# Editing a nanobody against a polysaccharide biosynthesis domain-containing protein

The starting nanobody met its target, a polysaccharide biosynthesis domain-containing protein, with all three CDR loops. CDR1 rested on the target's helical Met38 and Phe41 and on its loop residues Tyr126 and Ser127. CDR2 hydrogen-bonded to target Glu128, while CDR3 lay along target Phe41, Glu45 and Phe48. Every structure and outcome here comes from a computer model, so treat them as plausible predictions that nobody has measured.

Target sequence: MSISDELGASELIAGGSVLSRPAEEFENDQTVEAMWAMKAFEHAEVYFNILCSVDPKILRLTPHDDSIYKTFREQFPELKIENIDEDEMKSKEGKDKWRPFCEQFKDVVEDYSFGTLLRIDSTGDYSEKNSTLVPRIQFYAIELARNREGYNDVVRSKYKPSKASS

Starting nanobody: DVQLVESGGGLVQAGGSLGLSCAASGTISSLYIMGWYRQAPGKQREMVATSITSSIIVYADSAKGRFTISRDNAKNTVYLQMNSLKPEDTAVYYCNYRSMGYGQPRGNYWGQGTQVTVSS

Structure prediction before any mutation:
Amino acid sequence: MSISDELGASELIAGGSVLSRPAEEFENDQTVEAMWAMKAFEHAEVYFNILCSVDPKILRLTPHDDSIYKTFREQFPELKIENIDEDEMKSKEGKDKWRPFCEQFKDVVEDYSFGTLLRIDSTGDYSEKNSTLVPRIQFYAIELARNREGYNDVVRSKYKPSKASS
Amino acid sequence: DVQLVESGGGLVQAGGSLGLSCAASGTISSLYIMGWYRQAPGKQREMVATSITSSIIVYADSAKGRFTISRDNAKNTVYLQMNSLKPEDTAVYYCNYRSMGYGQPRGNYWGQGTQVTVSS
Repeated sequence: MSISDELGASELIAGGSVLSRPAEEFENDQTVEAMWAMKAFEHAEVYFNILCSVDPKILRLTPHDDSIYKTFREQFPELKIENIDEDEMKSKEGKDKWRPFCEQFKDVVEDYSFGTLLRIDSTGDYSEKNSTLVPRIQFYAIELARNREGYNDVVRSKYKPSKASS
Repeated sequence: DVQLVESGGGLVQAGGSLGLSCAASGTISSLYIMGWYRQAPGKQREMVATSITSSIIVYADSAKGRFTISRDNAKNTVYLQMNSLKPEDTAVYYCNYRSMGYGQPRGNYWGQGTQVTVSS
């Protein structure tokens, strides 16, 4: 099940949907930038709840998952993804390395550039120190790899939803 | 339940500065957004600045370069420093707190609002 299908198109791709709207609608939408921040937070909430509920190895995030994962590991065969080195990823060298990957999907993945929250440590939840903002395509690459390579397996047992205890 | 206590509003001359603060108390989530919105009479409420984390911050175009949001997680408090104020910044400013619902109560809370008036 694709996370985009579960969240609805308008909530997940508000930035992309807004950019494709007629010009007169843009003049009336003074909160476009504010909405992306809330959409990123809501996306993270839904995605994490899904990770708590299903086997990540069967999770599909886009119609292009296989291509994204294959290309990612071809270009980043040894990149450690269990715990992300945020400083390296956000450095000039890191950005220069990631840019060609992301640009490959510009016309393939509709929401490739949406601001998206990524967990730094795959064994943790979204928290103040465990969240960073990345382009959606970079989130897809890393999370698809985490899902397929077993790094997200622990989330379901560690954070399994339950009735409120108090 | 989360309670929000806003302070710092008032009257200021154009070109002047004001600092707003908003402290959250009660059942506070491990991850939450705090931010500032404003609403002038007859206008829609609009985002001014949002802190997703202390380091992930979003500003409205009208606020960039003039306003600075900051966050003290130890006090669960968000601040808005407003510089180079203009008459069009006159509005009621609202603090917003939003939390994730996984393993914690989902919440979306608003403060009572504080009036900011910028005279020419």

Residues are numbered sequentially along each chain, without an antibody numbering scheme. Each step edited the nanobody and was compared with the baseline, the best design up to that point.

## Step 1: p.Ser55Arg and p.Met100Tyr

Ser55 in CDR2 had no steady contact, while Met100 in CDR3 lay against target Phe41, Ala44, Glu45 and Tyr126. The way I see it, this pair was a predicted gain for binding, and it became the baseline.

The nanobody shifted, with Tyr100 on target Phe41 and Glu42, Arg55 grazing target Glu128, and Ile52 also reaching Phe41. An aromatic ring may suit the phenylalanine, though neither edit was tested alone.

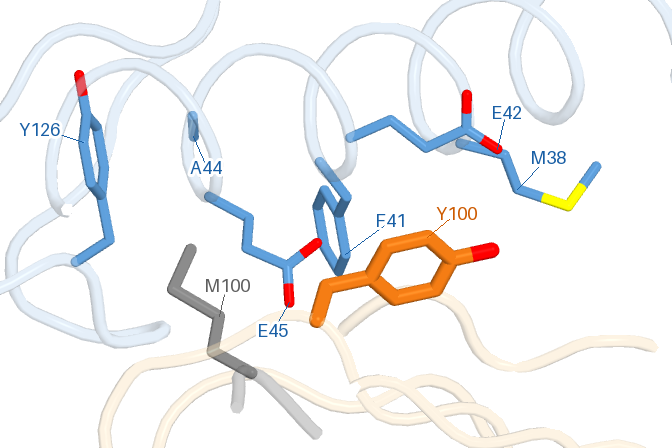
The p.Met100Tyr site near target Phe41, Glu42 and Glu45, with the old side chain gray, the new one orange and target residues blue. Each close-up shows one of several predicted models, with close polar atoms joined by dashes; the text goes by what most predictions agree on, which may be fewer bonds.

## Step 2: p.Leu31Val, p.Arg55Ser, p.Ile57Lys and p.Arg98Met

Leu31 in CDR1 nestled against target Phe41, Tyr126 and Ser127. Arg55, Ile57 and Arg98 only brushed target Glu128, Gln30 and Met38, respectively. Honestly, this mutant looked like a big step backward in predicted binding.

The model found no convincing placement, and the edits were dropped. Valine may be too short to bridge the target's helix and loop as leucine did.

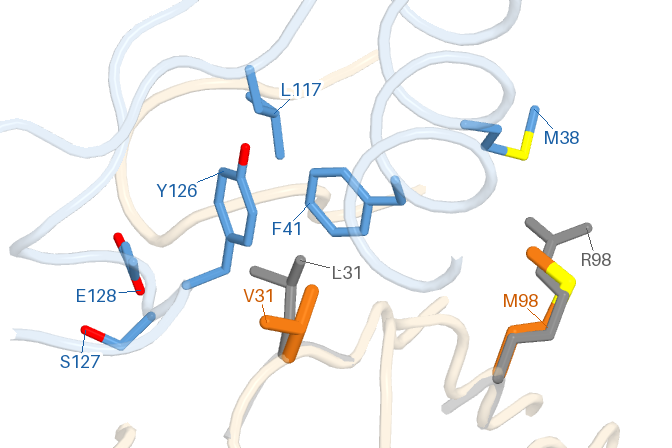
p.Leu31Val and p.Arg98Met overlaid on the earlier pose, near target Met38, Phe41 and Tyr126.

## Step 3: p.Thr53Tyr and p.Arg106Tyr

Thr53 in CDR2 sat against target Phe41 and Glu128. Arg106 in CDR3 touched target Glu42 and formed a salt bridge with Glu45. With these tyrosines, the binder was predicted to hold the target far less tightly.

No reliable pose emerged, so the baseline stood. A bulky ring could have crowded the space at 53, and the change at 106 also removed a charge pair.

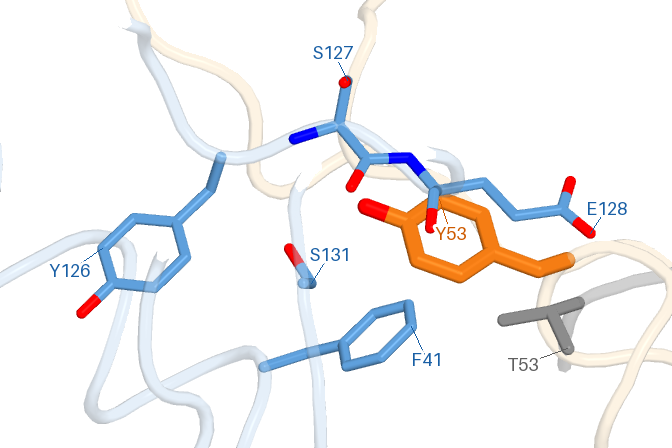
p.Thr53Tyr overlaid on the earlier pose, near target Phe41 and Glu128.

## Step 4: p.Ile56Val and p.Tyr102Pro

Ile56 in CDR2 leaned on target Glu33. Tyr102 in CDR3 lay against target Phe48 and Tyr159, hydrogen-bonding to the latter's backbone. After these edits, the predicted affinity was much lower.

The variant had no trustworthy pose and was discarded. Proline lacks tyrosine's reach and hydroxyl, and it constrains the backbone, any of which might have mattered.

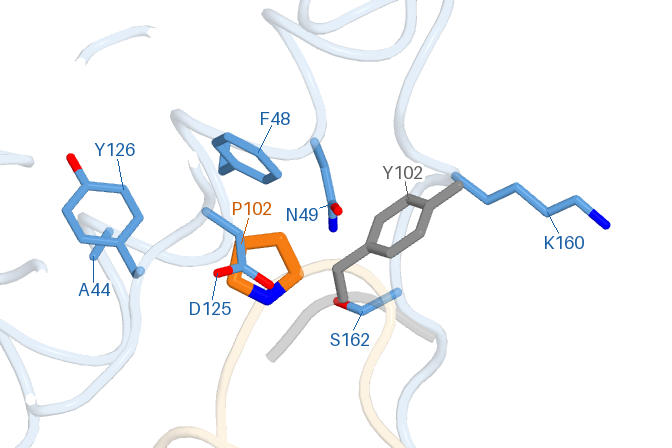
The p.Tyr102Pro site with target Phe48, Asp125 and Tyr126.

## Step 5: p.Ile33Val, p.Ile57His, p.Val58Leu and p.Tyr102Trp

Ile33 in CDR1 pressed on target Phe41, and Tyr102 on target Phe48 and Tyr159. Ile57 and Val58 skimmed the target around Gln30. I read this set as a heavy loss for predicted binding.

It could not be placed with confidence and was rejected. Tryptophan is aromatic but wider and has no hydroxyl, so it may be a poor substitute at 102, though the other edits cloud the picture.

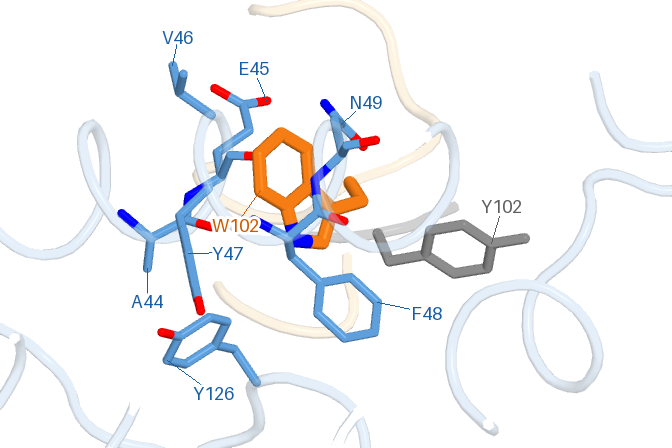
p.Tyr102Trp overlaid on the earlier pose, near target Glu45, Phe48 and Tyr126.

## Step 6: p.Ser54Thr and p.Arg98Asn

Ser54 in CDR2 hydrogen-bonded to target Glu128 through both backbone and side chain, while Arg98 in CDR3 grazed target Met38. Honestly, the mutant looked like a step backward in the model.

Its pose was uncertain, and it was not kept. Threonine retains a hydroxyl, but its extra methyl might disturb the geometry of those bonds.

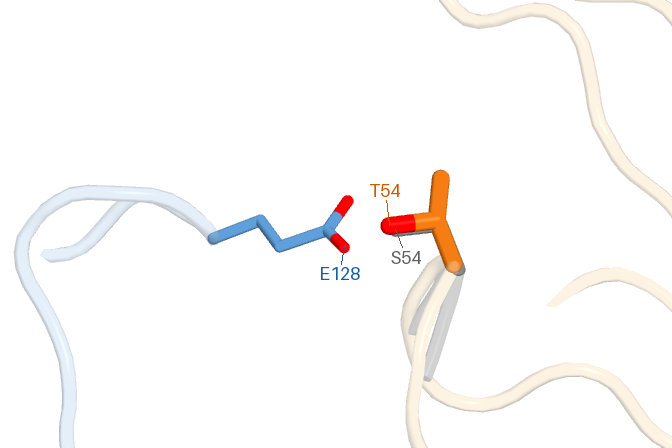
p.Ser54Thr overlaid on the earlier pose, beside target Glu128.

## Step 7: p.Leu31Lys, p.Arg55Gln, p.Tyr102Asn and p.Arg106Asn

Leu31 and Tyr102 covered the target's aromatic patches at Phe41 and Phe48. Arg55 lay near target Glu128, and Arg106 paired with target Glu45. With these edits, the binder appeared to bind much less tightly in the model.

No dependable pose remained, and the baseline held. Putting polar side chains against both aromatic patches probably cost useful packing.

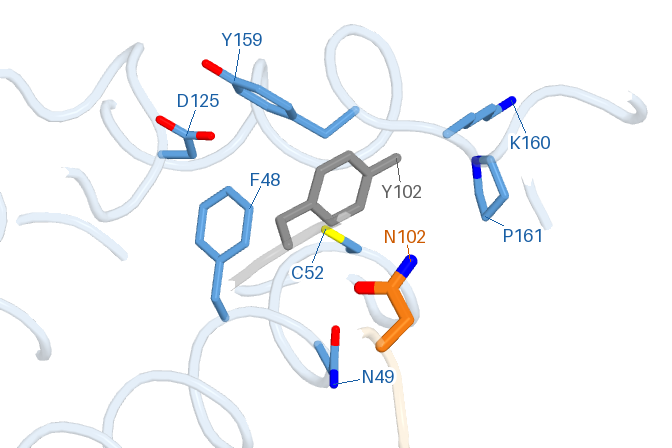
p.Tyr102Asn overlaid on the earlier pose, near target Phe48, Cys52 and Tyr159.

## Step 8: p.Leu31Ile, p.Ile33Ser, p.Val58Ile and p.Tyr100Phe

Leu31, Ile33 and Tyr100 all converged on target Phe41, while Val58 lightly touched target Gln30, Thr31 and Ala34. After this set, the computed affinity fell sharply.

The model could not settle on a pose, and the set was dropped. Most of these swaps look mild, but together they may have reshaped the pocket around Phe41 too much.

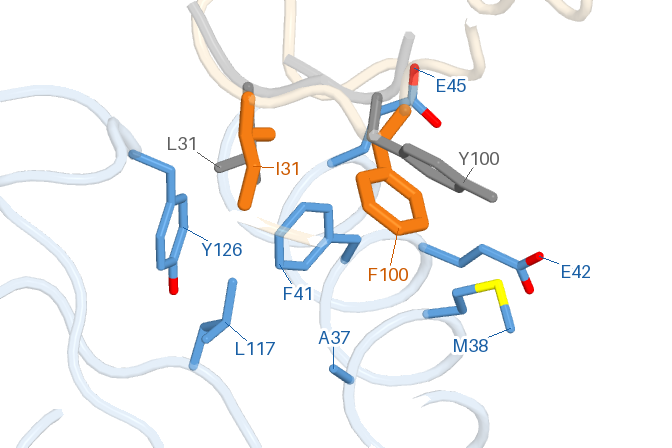
p.Leu31Ile and p.Tyr100Phe overlaid on the earlier pose, near target Met38, Phe41 and Glu42.

## Step 9: p.Thr53Ile, p.Ser54Ile, p.Tyr59Leu and p.Tyr102Phe

Thr53 and Ser54 held target Glu128, Tyr59 brushed target Gln30, and Tyr102 reached target Phe48 and Tyr159. The way I see it, this was a loss for predicted binding, and the baseline stayed.

In a shifted pose, both isoleucines touched Glu128, but position 54 kept only its backbone bond. Leu59 had no steady partner, and Phe102 moved to target Ala44, Glu45 and Tyr126. The missing hydroxyls at 54 and 102 may have outweighed new contacts, including a salt bridge from Arg55 to target Glu86.

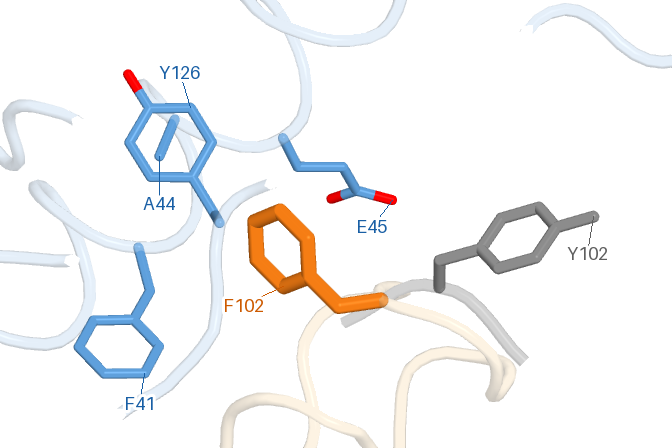
p.Tyr102Phe near target Ala44, Glu45 and Tyr126, with the old binder overlaid on the new pose.

## Step 10: p.Arg55Asn and p.Ile56Asn

These CDR2 neighbors sat by acidic residues, Arg55 grazing target Glu128 and Ile56 resting on target Glu33. Frankly, the mutant looked like a major setback for modelled binding.

Without a credible pose, it was set aside. Losing a positive charge and a hydrophobic side chain together may have loosened the loop's hold.

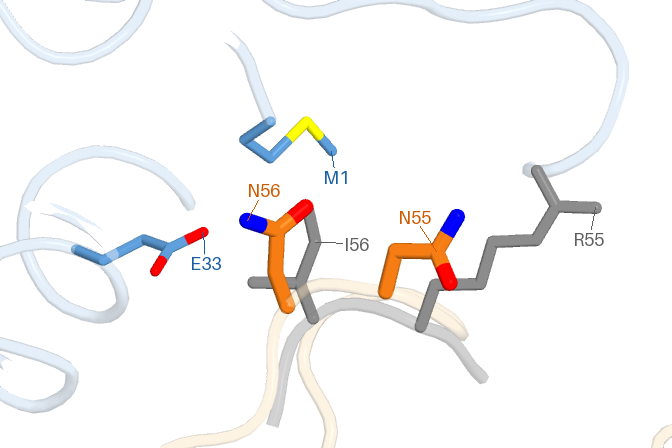
p.Ile56Asn and p.Arg55Asn overlaid on the earlier pose, near target Met1 and Glu33.

## Step 11: p.Arg55Lys and p.Arg106Ser

Arg55 made only glancing contact with target Glu128, whereas Arg106 lay on target Glu42 and formed a salt bridge with Glu45. With these edits, the binder was predicted to bind more tightly, and both entered the baseline.

Lys55 skimmed target Met1 and Glu128, and Ser106 had no steady contact. The pose shifted, taking Ile56 from target Glu33 to Ile3, perhaps a better hydrophobic match. The salt bridge was apparently dispensable.

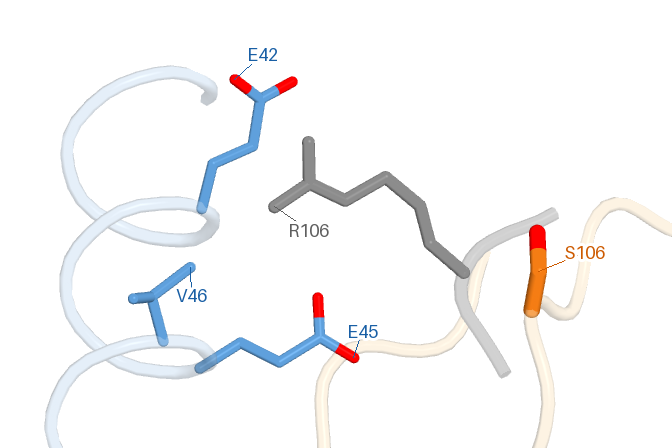
The p.Arg106Ser site with target Glu42, Glu45 and Val46.

## Step 12: p.Leu31Met and p.Lys55Arg

Leu31 still spanned target Phe41, Tyr126 and Ser127, and Lys55 lay near target Met1 and Glu128. After these edits, the predicted affinity was lower, so neither was kept.

Met31 traded Tyr126 for Glu128, and Arg55 brushed target Glu6 and Glu128. CDR3 gained backbone bonds to target Glu45 and Asn49, but Tyr102 lost its packing on target Asp125 and Tyr159. Leucine's branched shape may seat the nanobody better.

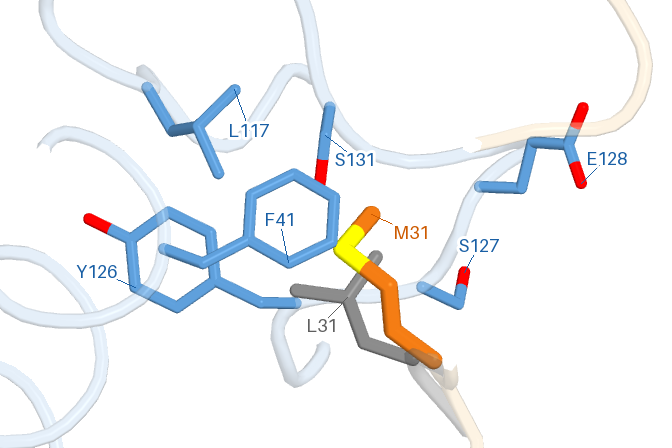
The p.Leu31Met site with target Phe41, Tyr126, Ser127 and Glu128.

## Step 13: p.Ile56Gly and p.Tyr100Thr

Ile56 rested on target Ile3, and Tyr100 on target Phe41 and Glu42. To my eye, this pair was a severe loss for computed binding.

It yielded no reliable pose and was discarded. Both replacements are much smaller and probably left gaps in separate parts of the interface.

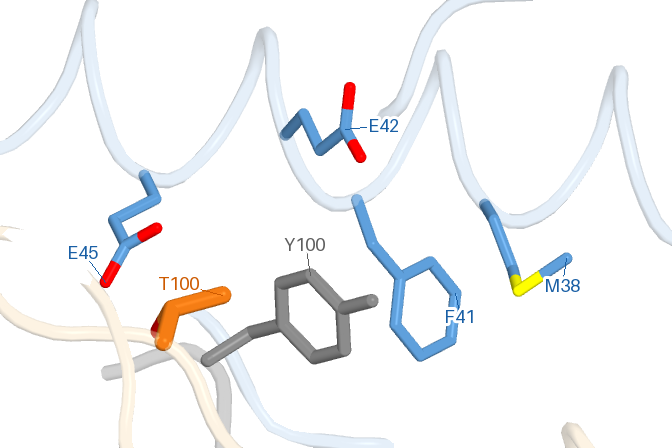
p.Tyr100Thr overlaid on the earlier pose, near target Phe41, Glu42 and Glu45.

## Step 14: p.Tyr59Met and p.Gly101Ala

The backbone of Tyr59 hydrogen-bonded to target Gln30, and Gly101 in CDR3 just reached target Glu45. Honestly, this mutant looked like a long step backward in the prediction.

Its placement was unreliable, and the baseline stood. The old contacts explain little, although CDR3 may need a backbone shape that glycine adopts most easily.

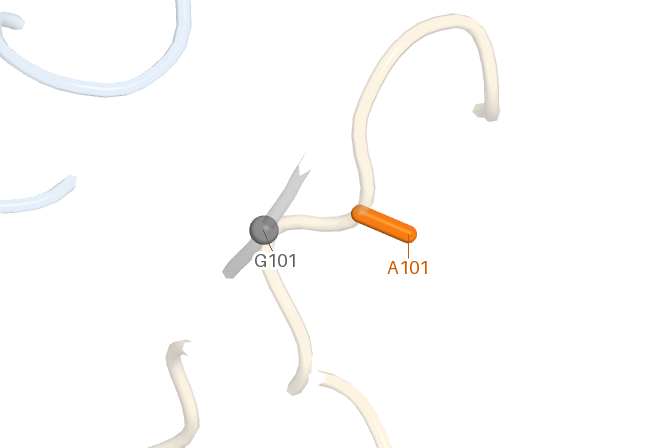
The p.Gly101Ala site, with no target residue close enough to be drawn.

## Step 15: p.Ile33Val, p.Ile52Val, p.Ser54Lys and p.Tyr102Val

Ile33 and Ile52 shared target Phe41, also touching Met38 and Ala37, respectively. Ser54 bonded to target Glu128, and Tyr102 lay on target Phe48, Asp125 and Tyr159. With this set, the modelled binder held on less tightly and was not carried forward.

The pose moved. Val33 and Val52 still reached Phe41, but Val102 no longer reached Tyr159, and Lys54 had no steady contact. Opposite charge alone apparently could not replace serine's hydrogen bonds to Glu128.

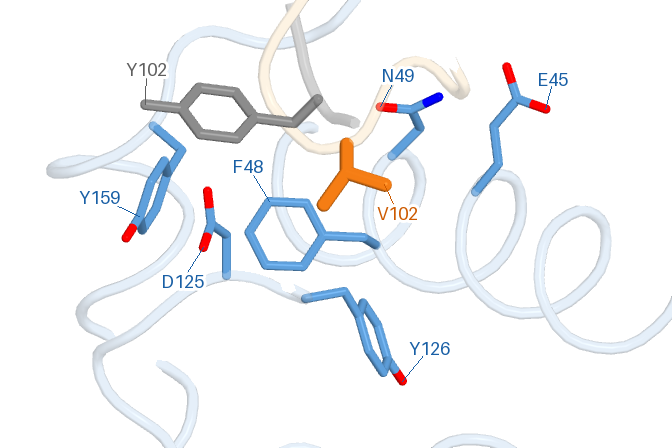
The p.Tyr102Val site with target Glu45, Phe48, Tyr126 and Tyr159.

## Step 16: p.Thr53Val and p.Gly101Ser

Thr53 sat against target Glu128, and Gly101 skimmed target Glu45. After these edits, the expected affinity was far lower.

No convincing pose survived, and both were dropped. Valine matches threonine's shape but is less suited to an acidic neighbor, and position 101 may again have needed glycine. The pair cannot separate these explanations.

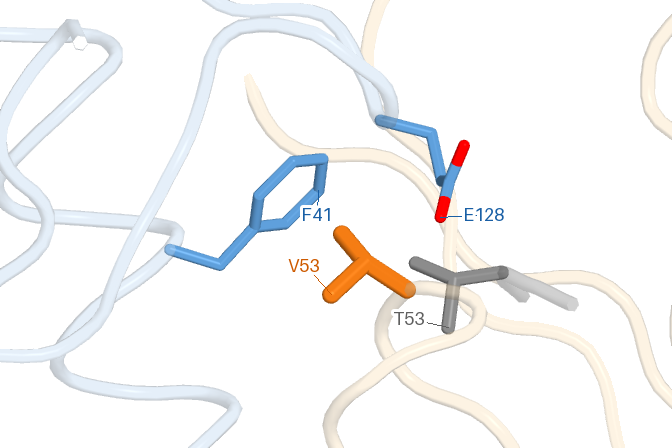
The p.Thr53Val site with target Phe41 and Glu128.

## Step 17: p.Ser30Gly and p.Ile52Pro

Ser30 in CDR1 hydrogen-bonded to target Asp125 and the Tyr126 backbone, and touched Ser127. Ile52 in CDR2 covered target Ala37 and Phe41. The way I see it, this was a large predicted loss, leaving the baseline unchanged.

Gly30 merely grazed the target loop, Pro52 kept only Ala37, and Ile56 left target Ile3. Polar anchoring and hydrophobic packing probably suffered together.

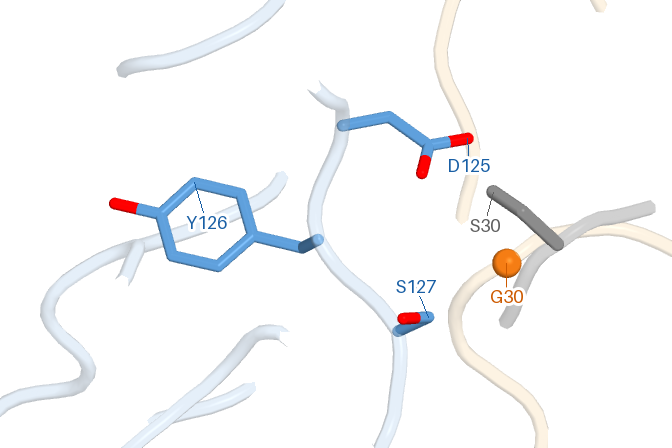
The p.Ser30Gly site with target Asp125, Tyr126 and Ser127.

## Step 18: p.Ser30Asn, p.Ile57Thr, p.Ser99Gly and p.Ser106Lys

Ser30 bonded to target Asp125 and Tyr126, and Ser99 in CDR3 brushed target Glu45. Ile57 and Ser106 had no steady partners. Honestly, this mutant looked like an improvement in predicted binding, and it became the baseline.

Asn30 kept the bond to Asp125, Thr57 made a backbone-to-backbone bond with target Met1, Lys106 grazed Glu45, and Gly99 had no steady contact. Nearby, the Gly101 backbone bonded to Glu45, while Tyr102 gained target Cys52 and a bond to the Tyr159 backbone. CDR3 may have settled more comfortably, but no single edit can take the credit.

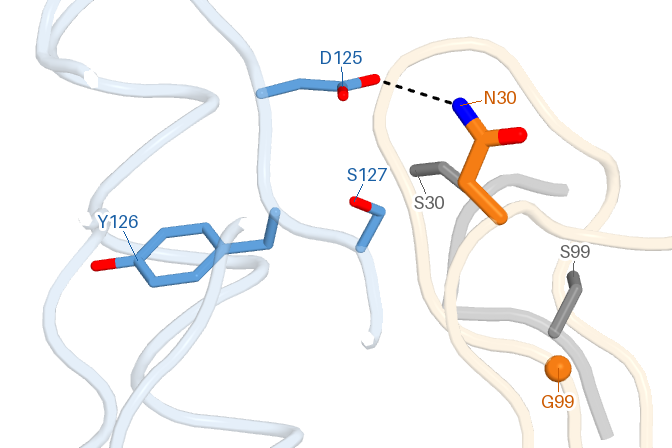
The p.Ser30Asn and p.Ser99Gly edits, shown with target Asp125, Tyr126 and Ser127.

## The final design

The best design came from step 18 and differed from the start by p.Ser30Asn, p.Ser55Lys, p.Ile57Thr, p.Ser99Gly, p.Met100Tyr and p.Arg106Lys. Its predicted binding was far better than the starting nanobody's, with moderate confidence in the interface.

Final nanobody: DVQLVESGGGLVQAGGSLGLSCAASGTISNLYIMGWYRQAPGKQREMVATSITSKITVYADSAKGRFTISRDNAKNTVYLQMNSLKPEDTAVYYCNYRGYGYGQPKGNYWGQGTQVTVSS

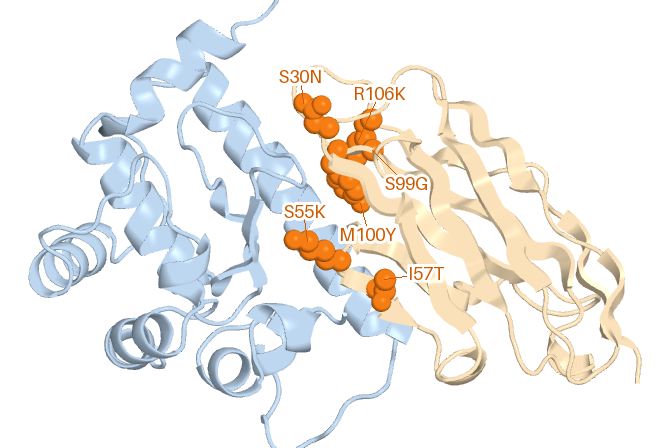
The final complex, with the target pale blue, the binder pale orange and the side chains that differ from the start as orange spheres.

## What this target wants

The predictions favor a hydrophobic pocket around target Phe41, built from the binder's Leu31, Ile33, Ile52 and Tyr100. They also favor tyrosine at binder position 102, where the ring covers target Phe48, Cys52 and Tyr159 and the hydroxyl can bond to the target backbone. Binder Ile56 adds packing on target Ile3 and Glu6.

The target's acidic loop appears to want well-placed hydrogen bonds: serine or asparagine at binder position 30 for Asp125, and Ser54, with Thr53 alongside, for Glu128. The binder's framework residues Arg71 and Asn73 also engage Glu128. Lysine at binder positions 55 and 106 fits the acidic surroundings, though a salt bridge from 106 was not required.

Because edits always came in groups, these preferences remain inferences. The predictions argue against shrinking or reshaping the side chains around target Phe41, removing the binder's polar groups facing the acidic loop, and replacing binder Gly101 or Tyr102, even with close chemical relatives.